Reading a nanobody interface on a GIY-YIG nuclease

The target, a GIY-YIG nuclease family protein from Nevskiaceae: MPDSPAPAPWYVYMLECTGDLLYTGVTPDVAQRFEKHRSGRGAAFTRINPPLRVLAALACENRSAALKAEAALKKRRRPAKLAWVRENPWPT

The starting nanobody: QVQLQESGGGLVQAGGSLRLSCAASGHTFSTYYMGWFRQAPGKEREFVGAINRKGDRTSYADSVKDRFTISRDNAKNTVYLEMNNLKPEDTAVYYCAAFDVPNPSDDPEDSVAYWGQGTQVTVSS

Predicted structure:
């Protein structure tokens, strides 16, 4: 039911990082963002705790929607974050 | 609670070096990632760098990479910022920060649990 090409979506995503850390972020391009994290050009804490893989991502209408989803996800404790991961698998 | 106090700021010529210290008091210093932020006049506070609990892994903002070094001495409850090859654009108030078990996201400031009071660094040309 898409009537016209939609703008490129923004994603809220979650990475598994070393140190048993779950990293949350937003991006228009999950694969590109993951590679930035892996190469040490992504974020301060992913340079300290390198990413192992993308666990999940959810397409959002726009950047504002993705930021809201990110904020909500950050507030969740680990079991609820992992439940979200199961609901929003990233294609691998 | 953790209280953080920076020292070692001052006036330095461009190209010079300065070492900041941040003494922590209160609970369990060794359980925190530690880091530094800075705020230049009229600008937003920006991340400078961070160091893990053990002190063996660090991360730096691109603007200071290869010039600044963060280290820590857990026995003295102290984190350090060694600044070399200083430039006028490094002029800022420098803040020590303790991160509560990093809440990893794109914005390191979101993970700060405790802030220091700040120390002025002024780099003259």
């Amino acid at each position: 039911m898409p009537d016209s090409p939609a703008p490129a979506p923004w994603y809220v995503y979650m990475l598994e990082c070393t140190g048993d850390l779950l990293y949350t972020g937003v991006t228009p391009d999950v694969a590109q963002r993951f590679e930035k994290h892996r190469s040490g050009r992504g974020a301060a804490f992913t340079r300290i705790n390198p990413p192992l893989r993308v666990l999940a991502a959810l397409a959002c209408e726009n950047r504002s929607a993705a930021l809201k989803a990110e904020a909500a996800l950050k507030k969740r404790r680990r079991p609820a974050k992992l439940a979200w991961v199961r609901e929003n698998p990233w294609p691998t | 609670q953790v209280q953080l106090q920076e020292s070692g700021g001052g006036l330095v010529q461009a190209g010079g070096s300065l070492r900041l210290s941040c003494a922590a008091s209160g609970h369990t210093f060794s359980t925190y990632y530690m880091g530094w932020f800075r705020q230049a006049p009229g600008k937003e506070r920006e991340f400078v760098g961070a160091i893990n609990r053990k002190g063996d892994r660090t991360s730096y903002a691109d603007s200071v990479k290869d010039r600044f070094t963060i280290s820590r001495d857990n026995a003295k409850n102290t984190v350090y910022l060694e600044m070399n090859n200083l430039k006028p654009e490094d002029t800022a108030v420098y803040y020590c920060a303790a991160f509560d078990v990093p809440n990893p996201s794109d914005d390191p400031e979101d993970s700060v649990a405790y802030w220091g009071q700040g120390t002025q660094v002024t780099v003259s040309s």

The site includes target residues in strands (L21 to T24), helices (R33, A44, F45, R47, I48, K74, K81) and loops (N49, P50). The nanobody starts with CDR2 against target A44, R47 and I48, and CDR3 across target Y23, F45 and K74. Both chains are numbered sequentially, without an antibody numbering scheme, and every mutation is in the binder. All structures and outcomes here are computed predictions, not measurements. Each variant is built on, and compared with, the current lead, which at first is the starting nanobody.

1. R57Q changes a CDR2 arginine that hydrogen-bonds to the backbone of target R47 and I48 and lies against I48 and P50. Predicted binding is weaker, and the variant has no reliable pose. Glutamine is shorter and uncharged, so it may reach those backbone carbonyls less well.

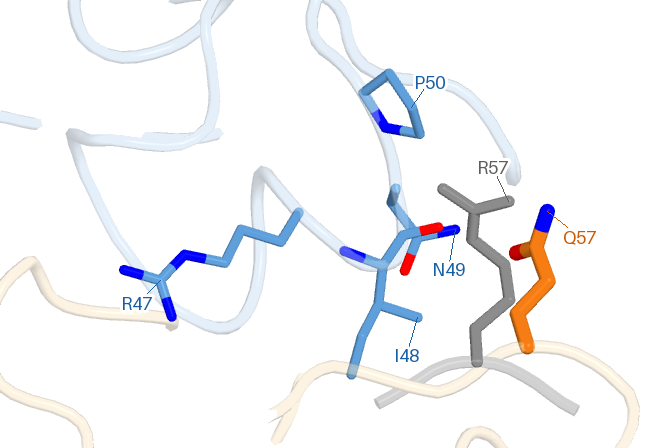
R57Q near target R47, I48, N49 and P50, with the old side chain in gray, the new one in orange and target residues in blue. Only one of the repeated predictions is pictured each time, with dashes for its possible hydrogen bonds; only those that persist from model to model count as bonds in the text.

2. P108I replaces a CDR3 proline resting on target A44. The mutation is computed to be unfavorable. With no trustworthy pose, we can only infer that the loop misses proline's rigidity or has little room for a branched side chain.

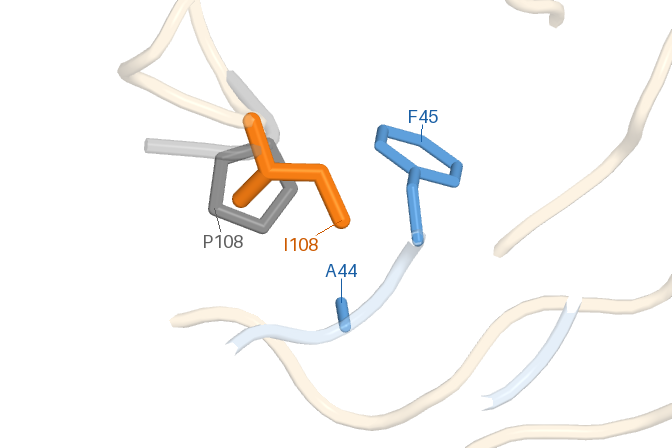
P108I laid onto the earlier pose, beside target A44 and F45.

3. N52Q+T58S+S59N+P104A alters both loops. In CDR2, N52 sits on target I48, T58 grazes it, and S59 meets target A44, R47 and I48; in CDR3, P104 lies on target Y23 and F45. Predicted binding weakens, and the placement is uncertain. Crowding in CDR2 or lost nonpolar contact at 104 could contribute, but the mutations cannot be separated.

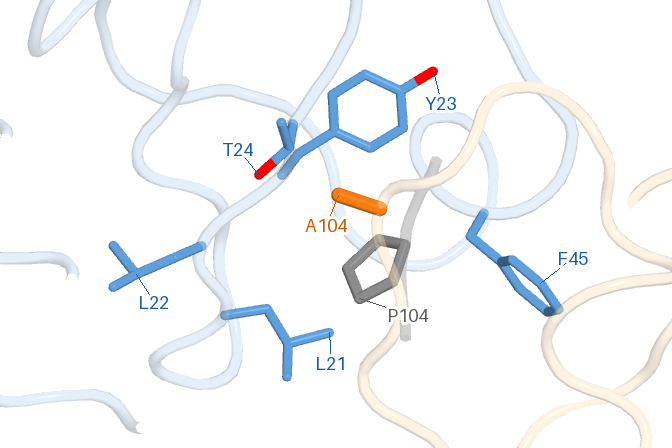
P104A laid onto the earlier pose, with target L21 to T24 and F45.

4. F99S removes a CDR3 ring that contacts target F45. Predicted binding is weaker, with no dependable model of the complex. A small polar serine probably covers the target's aromatic ring poorly.

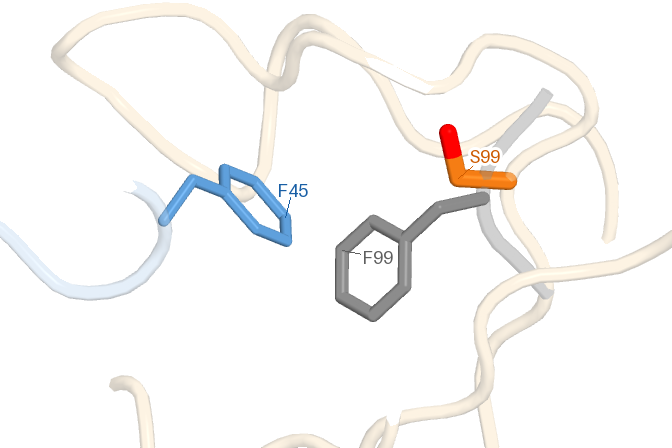
F99S laid onto the earlier pose, next to target F45.

5. S105V changes a CDR3 serine that touches and hydrogen-bonds to target K74, while its backbone bonds to target Y23. This is computed to be unfavorable, and no clear pose emerges. Valine has no hydroxyl to offer the lysine, which may be part of the cost.

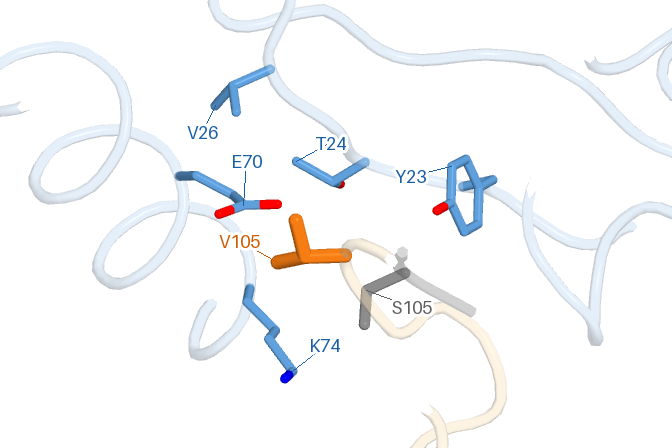
S105V near target Y23, T24, E70 and K74.

6. A50L enlarges a CDR2 residue that only brushes target I48. Predicted binding is stronger. L50 now nestles against target A44, F45 and I48, although binder R57 loses its bond to the backbone of target R47. Leucine likely fills spare room over a hydrophobic patch, and this variant becomes the current lead.

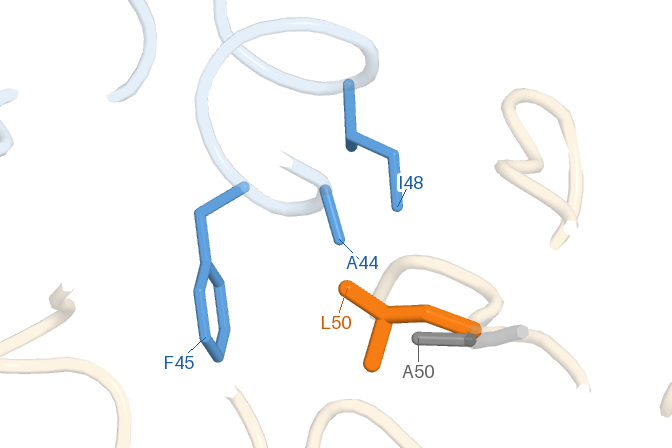
A50L with target A44, F45 and I48.

7. L50I+S59T+D106S+S111K changes the new leucine and S59, both on the patch around target A44 and I48. In CDR3, it also replaces D106, which hydrogen-bonds to target Y23 and forms a salt bridge with target R33, and S111, which touches target F45. Predicted binding is much weaker, without a credible pose. Losing an acid and adding a lysine may suit this arginine- and lysine-rich site badly, though no mutation is tested alone.

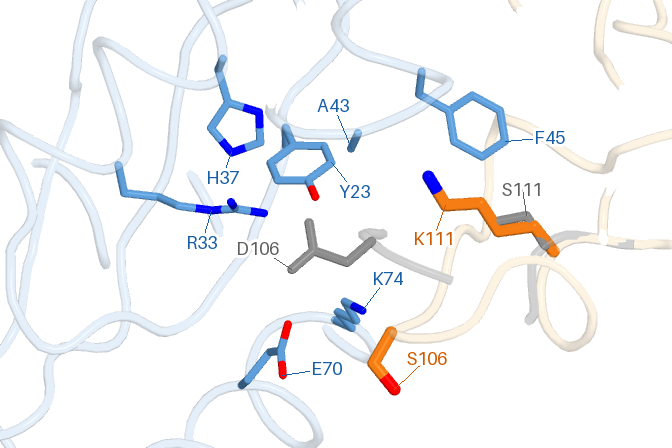
D106S and S111K laid onto the earlier pose, near target Y23, R33, F45 and K74.

8. S105Y puts a large ring in place of the serine, whose contact in the current lead is a hydrogen bond to target K74. The mutation is computed to be strongly unfavorable. The complex is not placed reliably; perhaps the loop, with its present sequence, cannot position a tyrosine.

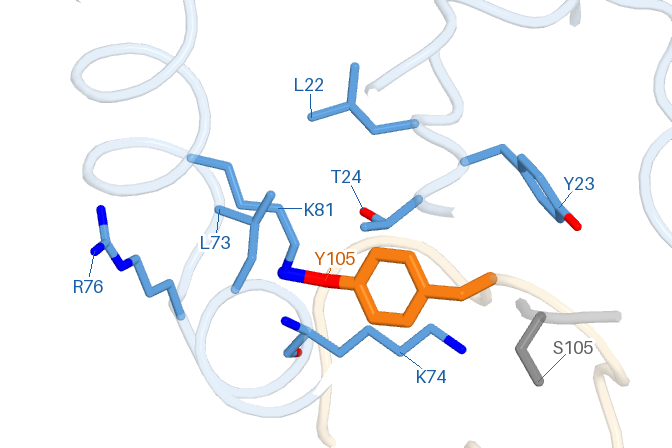
S105Y among target Y23, T24, K74 and K81.

9. D106Y replaces the aspartate that pairs with target R33 and hydrogen-bonds to target Y23. Predicted binding is weaker and the pose is uncertain. A neutral tyrosine cannot keep the salt bridge, a plausible reason for the loss.

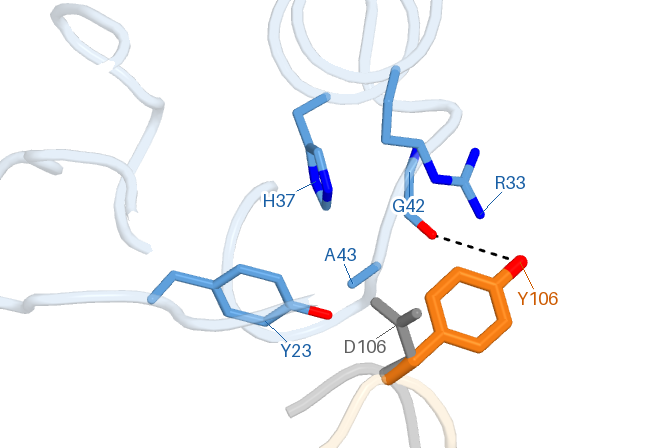
D106Y near target Y23, R33 and H37.

10. Y33R+N52R+V101L+P104G touches every CDR. Y33 in CDR1 lies on target F45 and I48 and hydrogen-bonds to target N49, while N52 contacts target I48, V101 target L21, and P104 target Y23 and F45. The combination is computed to be strongly unfavorable, with no convincing pose. Arginines seem ill suited to this largely nonpolar surface, but the other mutations may share the blame.

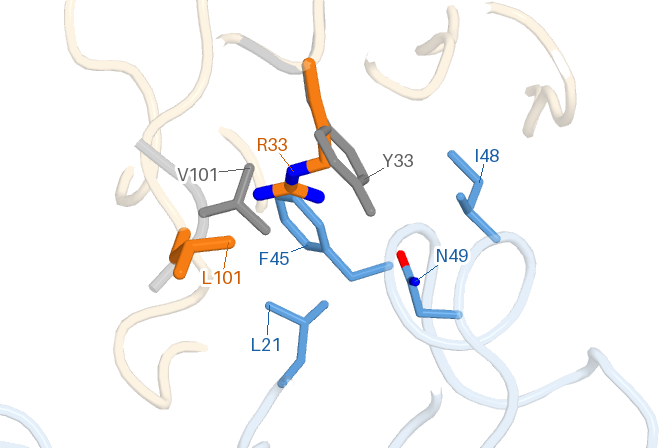
Y33R and V101L laid onto the earlier pose, with target L21, F45, I48 and N49.

11. F99I+P102G+P104M+S105Y rewrites much of CDR3. Beforehand, F99 contacts target F45, P102 skims target L22 and K81, P104 covers target Y23 and F45, and S105 bonds to target K74. Predicted binding is much stronger, and all these mutations enter the current lead. M104 reaches target C17, L21, L22, Y23, F45 and N49, and its backbone pairs with that of target L22 and T24. Y105 lies on target T24 and K74 and hydrogen-bonds to target K81. I99 keeps the contact with target F45, which binder Y33 loses, and binder D106 ends up near the like charge of target E70.

Proline has no backbone NH, so replacing the prolines may free the loop to pair with the target strand. That could explain why S105Y, unfavorable alone, is accommodated here, but no single mutation can take the credit.

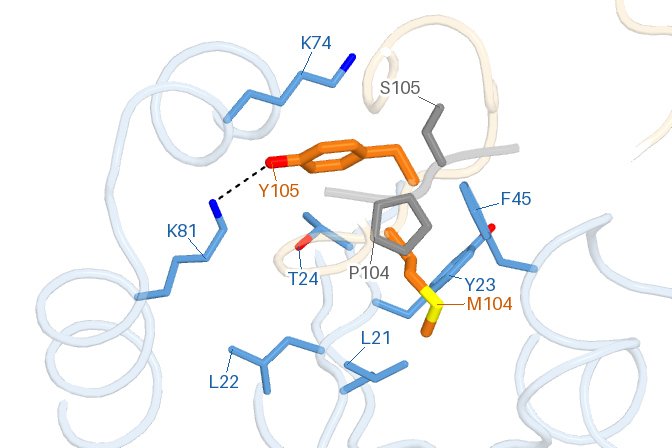
P104M and S105Y with target L21 to T24, F45, K74 and K81.

12. S59R replaces a serine that now hydrogen-bonds to the backbone of target A44 and fits against A44, R47 and I48. Predicted binding is much weaker, and no reliable pose is found. Arginine is probably too large here, and it brings positive charge close to target R47.

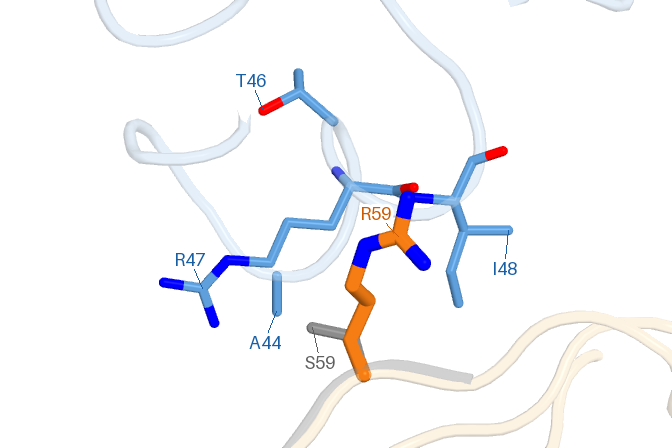
S59R laid onto the earlier pose, beside target A44, R47 and I48.

13. Y33W+R57F+M104R+D110A changes Y33, bonded to target N49; R57, bonded to the backbone of target R47 and I48; M104, set between the target strand and F45; and D110, salt-bridged to target K74. The set is computed to be strongly unfavorable. The pose is doubtful, and any of these disruptions could be responsible.

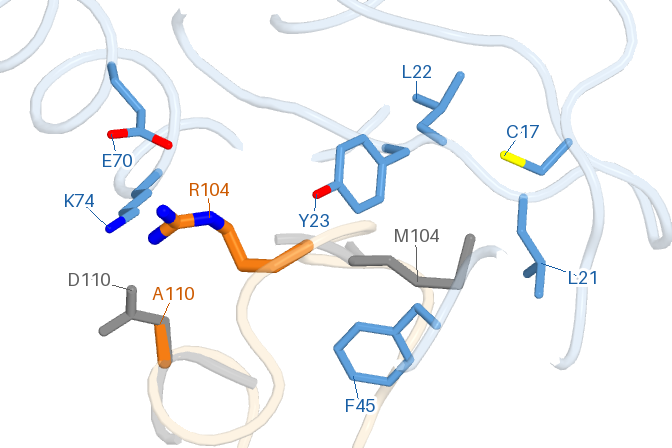
M104R and D110A laid onto the earlier pose, near target L21, Y23, F45 and K74.

14. L50F+R57L+T58I+Y105V alters L50 on the hydrophobic patch, R57 with its backbone bonds, T58 at the fringe of target I48, and Y105 against target T24, K74 and K81. Predicted binding is weaker. F50 keeps leucine's partners, but L57 retains only contact with target I48, and V105 only with target K74. Binder S59 also loses packing against target A44 and R47. The missing side-chain hydrogen bonds may contribute, despite a new bond from the binder's G102 backbone to target K81.

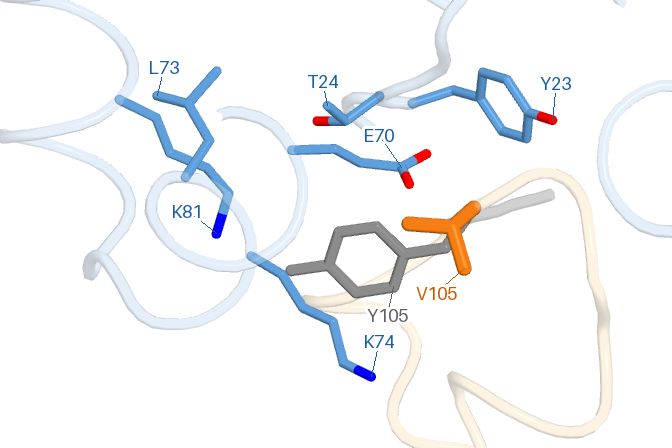
Y105V near target T24, K74 and K81.

15. S59D+N103Q+M104I+P108Y changes S59 at target A44, N103 with its hydrogen bond to target K81, M104 along the target strand, and P108, now on target F45. Predicted binding is much weaker. Without a dependable pose, poor fit of the larger or branched side chains is only a guess.

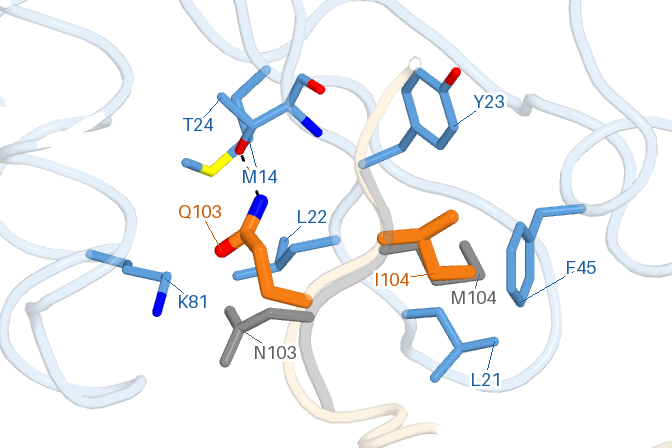
M104I and N103Q with target L21 to T24, F45 and K81.

16. M104D puts an acid in place of the methionine that spans target C17, L21 to Y23, F45 and N49. Predicted binding is essentially unchanged, and the current lead stays. The pose shifts, letting D104 form a salt bridge with target R33 and hydrogen bonds to target Y13, Y23 and H37. Binder L50 leaves target F45, and framework F47 leaves target A44. The new polar contacts appear to offset the losses, so a similar outcome can conceal a different interface.

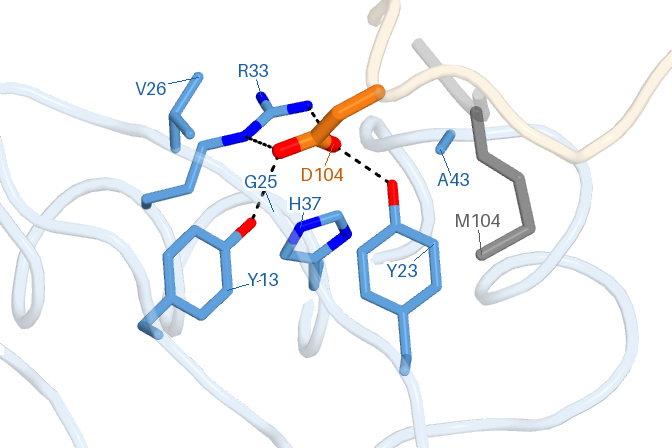
M104D with the old binder laid onto the new pose, near target Y13, Y23, R33 and H37.

17. N103G removes the CDR3 side chain that touches and hydrogen-bonds to target K81. Predicted binding is much stronger, and the mutation is kept. G103 makes only glancing contact with target L22 and K81, while binder D106 no longer packs against target Y23 or sits near target E70. The direct contacts do not explain the gain; glycine may relax the loop and ease repulsion between the acids.

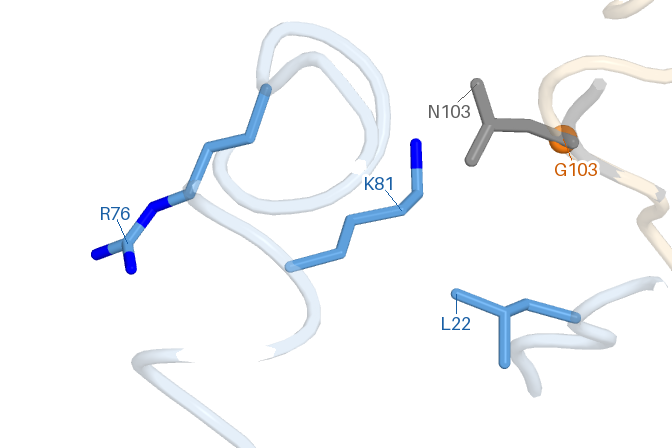
N103G near target L22, R76 and K81.

The best design is variant 17, carrying A50L+F99I+P102G+N103G+P104M+S105Y. Its modelled interface is confident, and its predicted binding is much stronger than that of the starting nanobody.

Its sequence: QVQLQESGGGLVQAGGSLRLSCAASGHTFSTYYMGWFRQAPGKEREFVGLINRKGDRTSYADSVKDRFTISRDNAKNTVYLEMNNLKPEDTAVYYCAAIDVGGMYDDPEDSVAYWGQGTQVTVSS

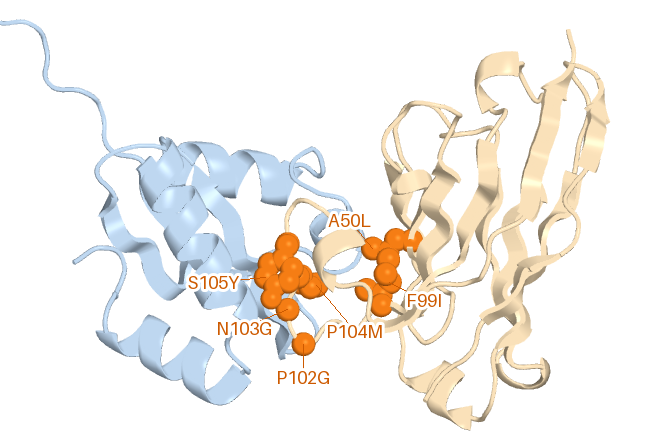
The final complex, with the target in pale blue, the binder in pale orange and side chains that differ from the start as orange spheres.

The predictions favor hydrophobic cover for target A44, F45 and I48, supplied by leucine at binder position 50 and a sizeable nonpolar residue at 99. Around that patch they favor keeping binder R57 and a small S59 for bonds to the target backbone, with proline at 108. Binder Y33, bonded to target N49, also stays, though it is never tested alone.

Along the target's L21 to T24 strand, they favor a flexible CDR3 with glycines at 102 and 103, followed by M104 and Y105. Aspartate at 104 does about as well as methionine through a shifted pose, and tyrosine at 105 appears to depend on the remodelled loop. Binder acids D106 and D110 complement target R33 and K74.

The predictions argue against a bulky positive residue at 59, a small polar one at 99, shortening R57, removing the charge at 106, or placing tyrosine at 105 while the neighboring prolines remain.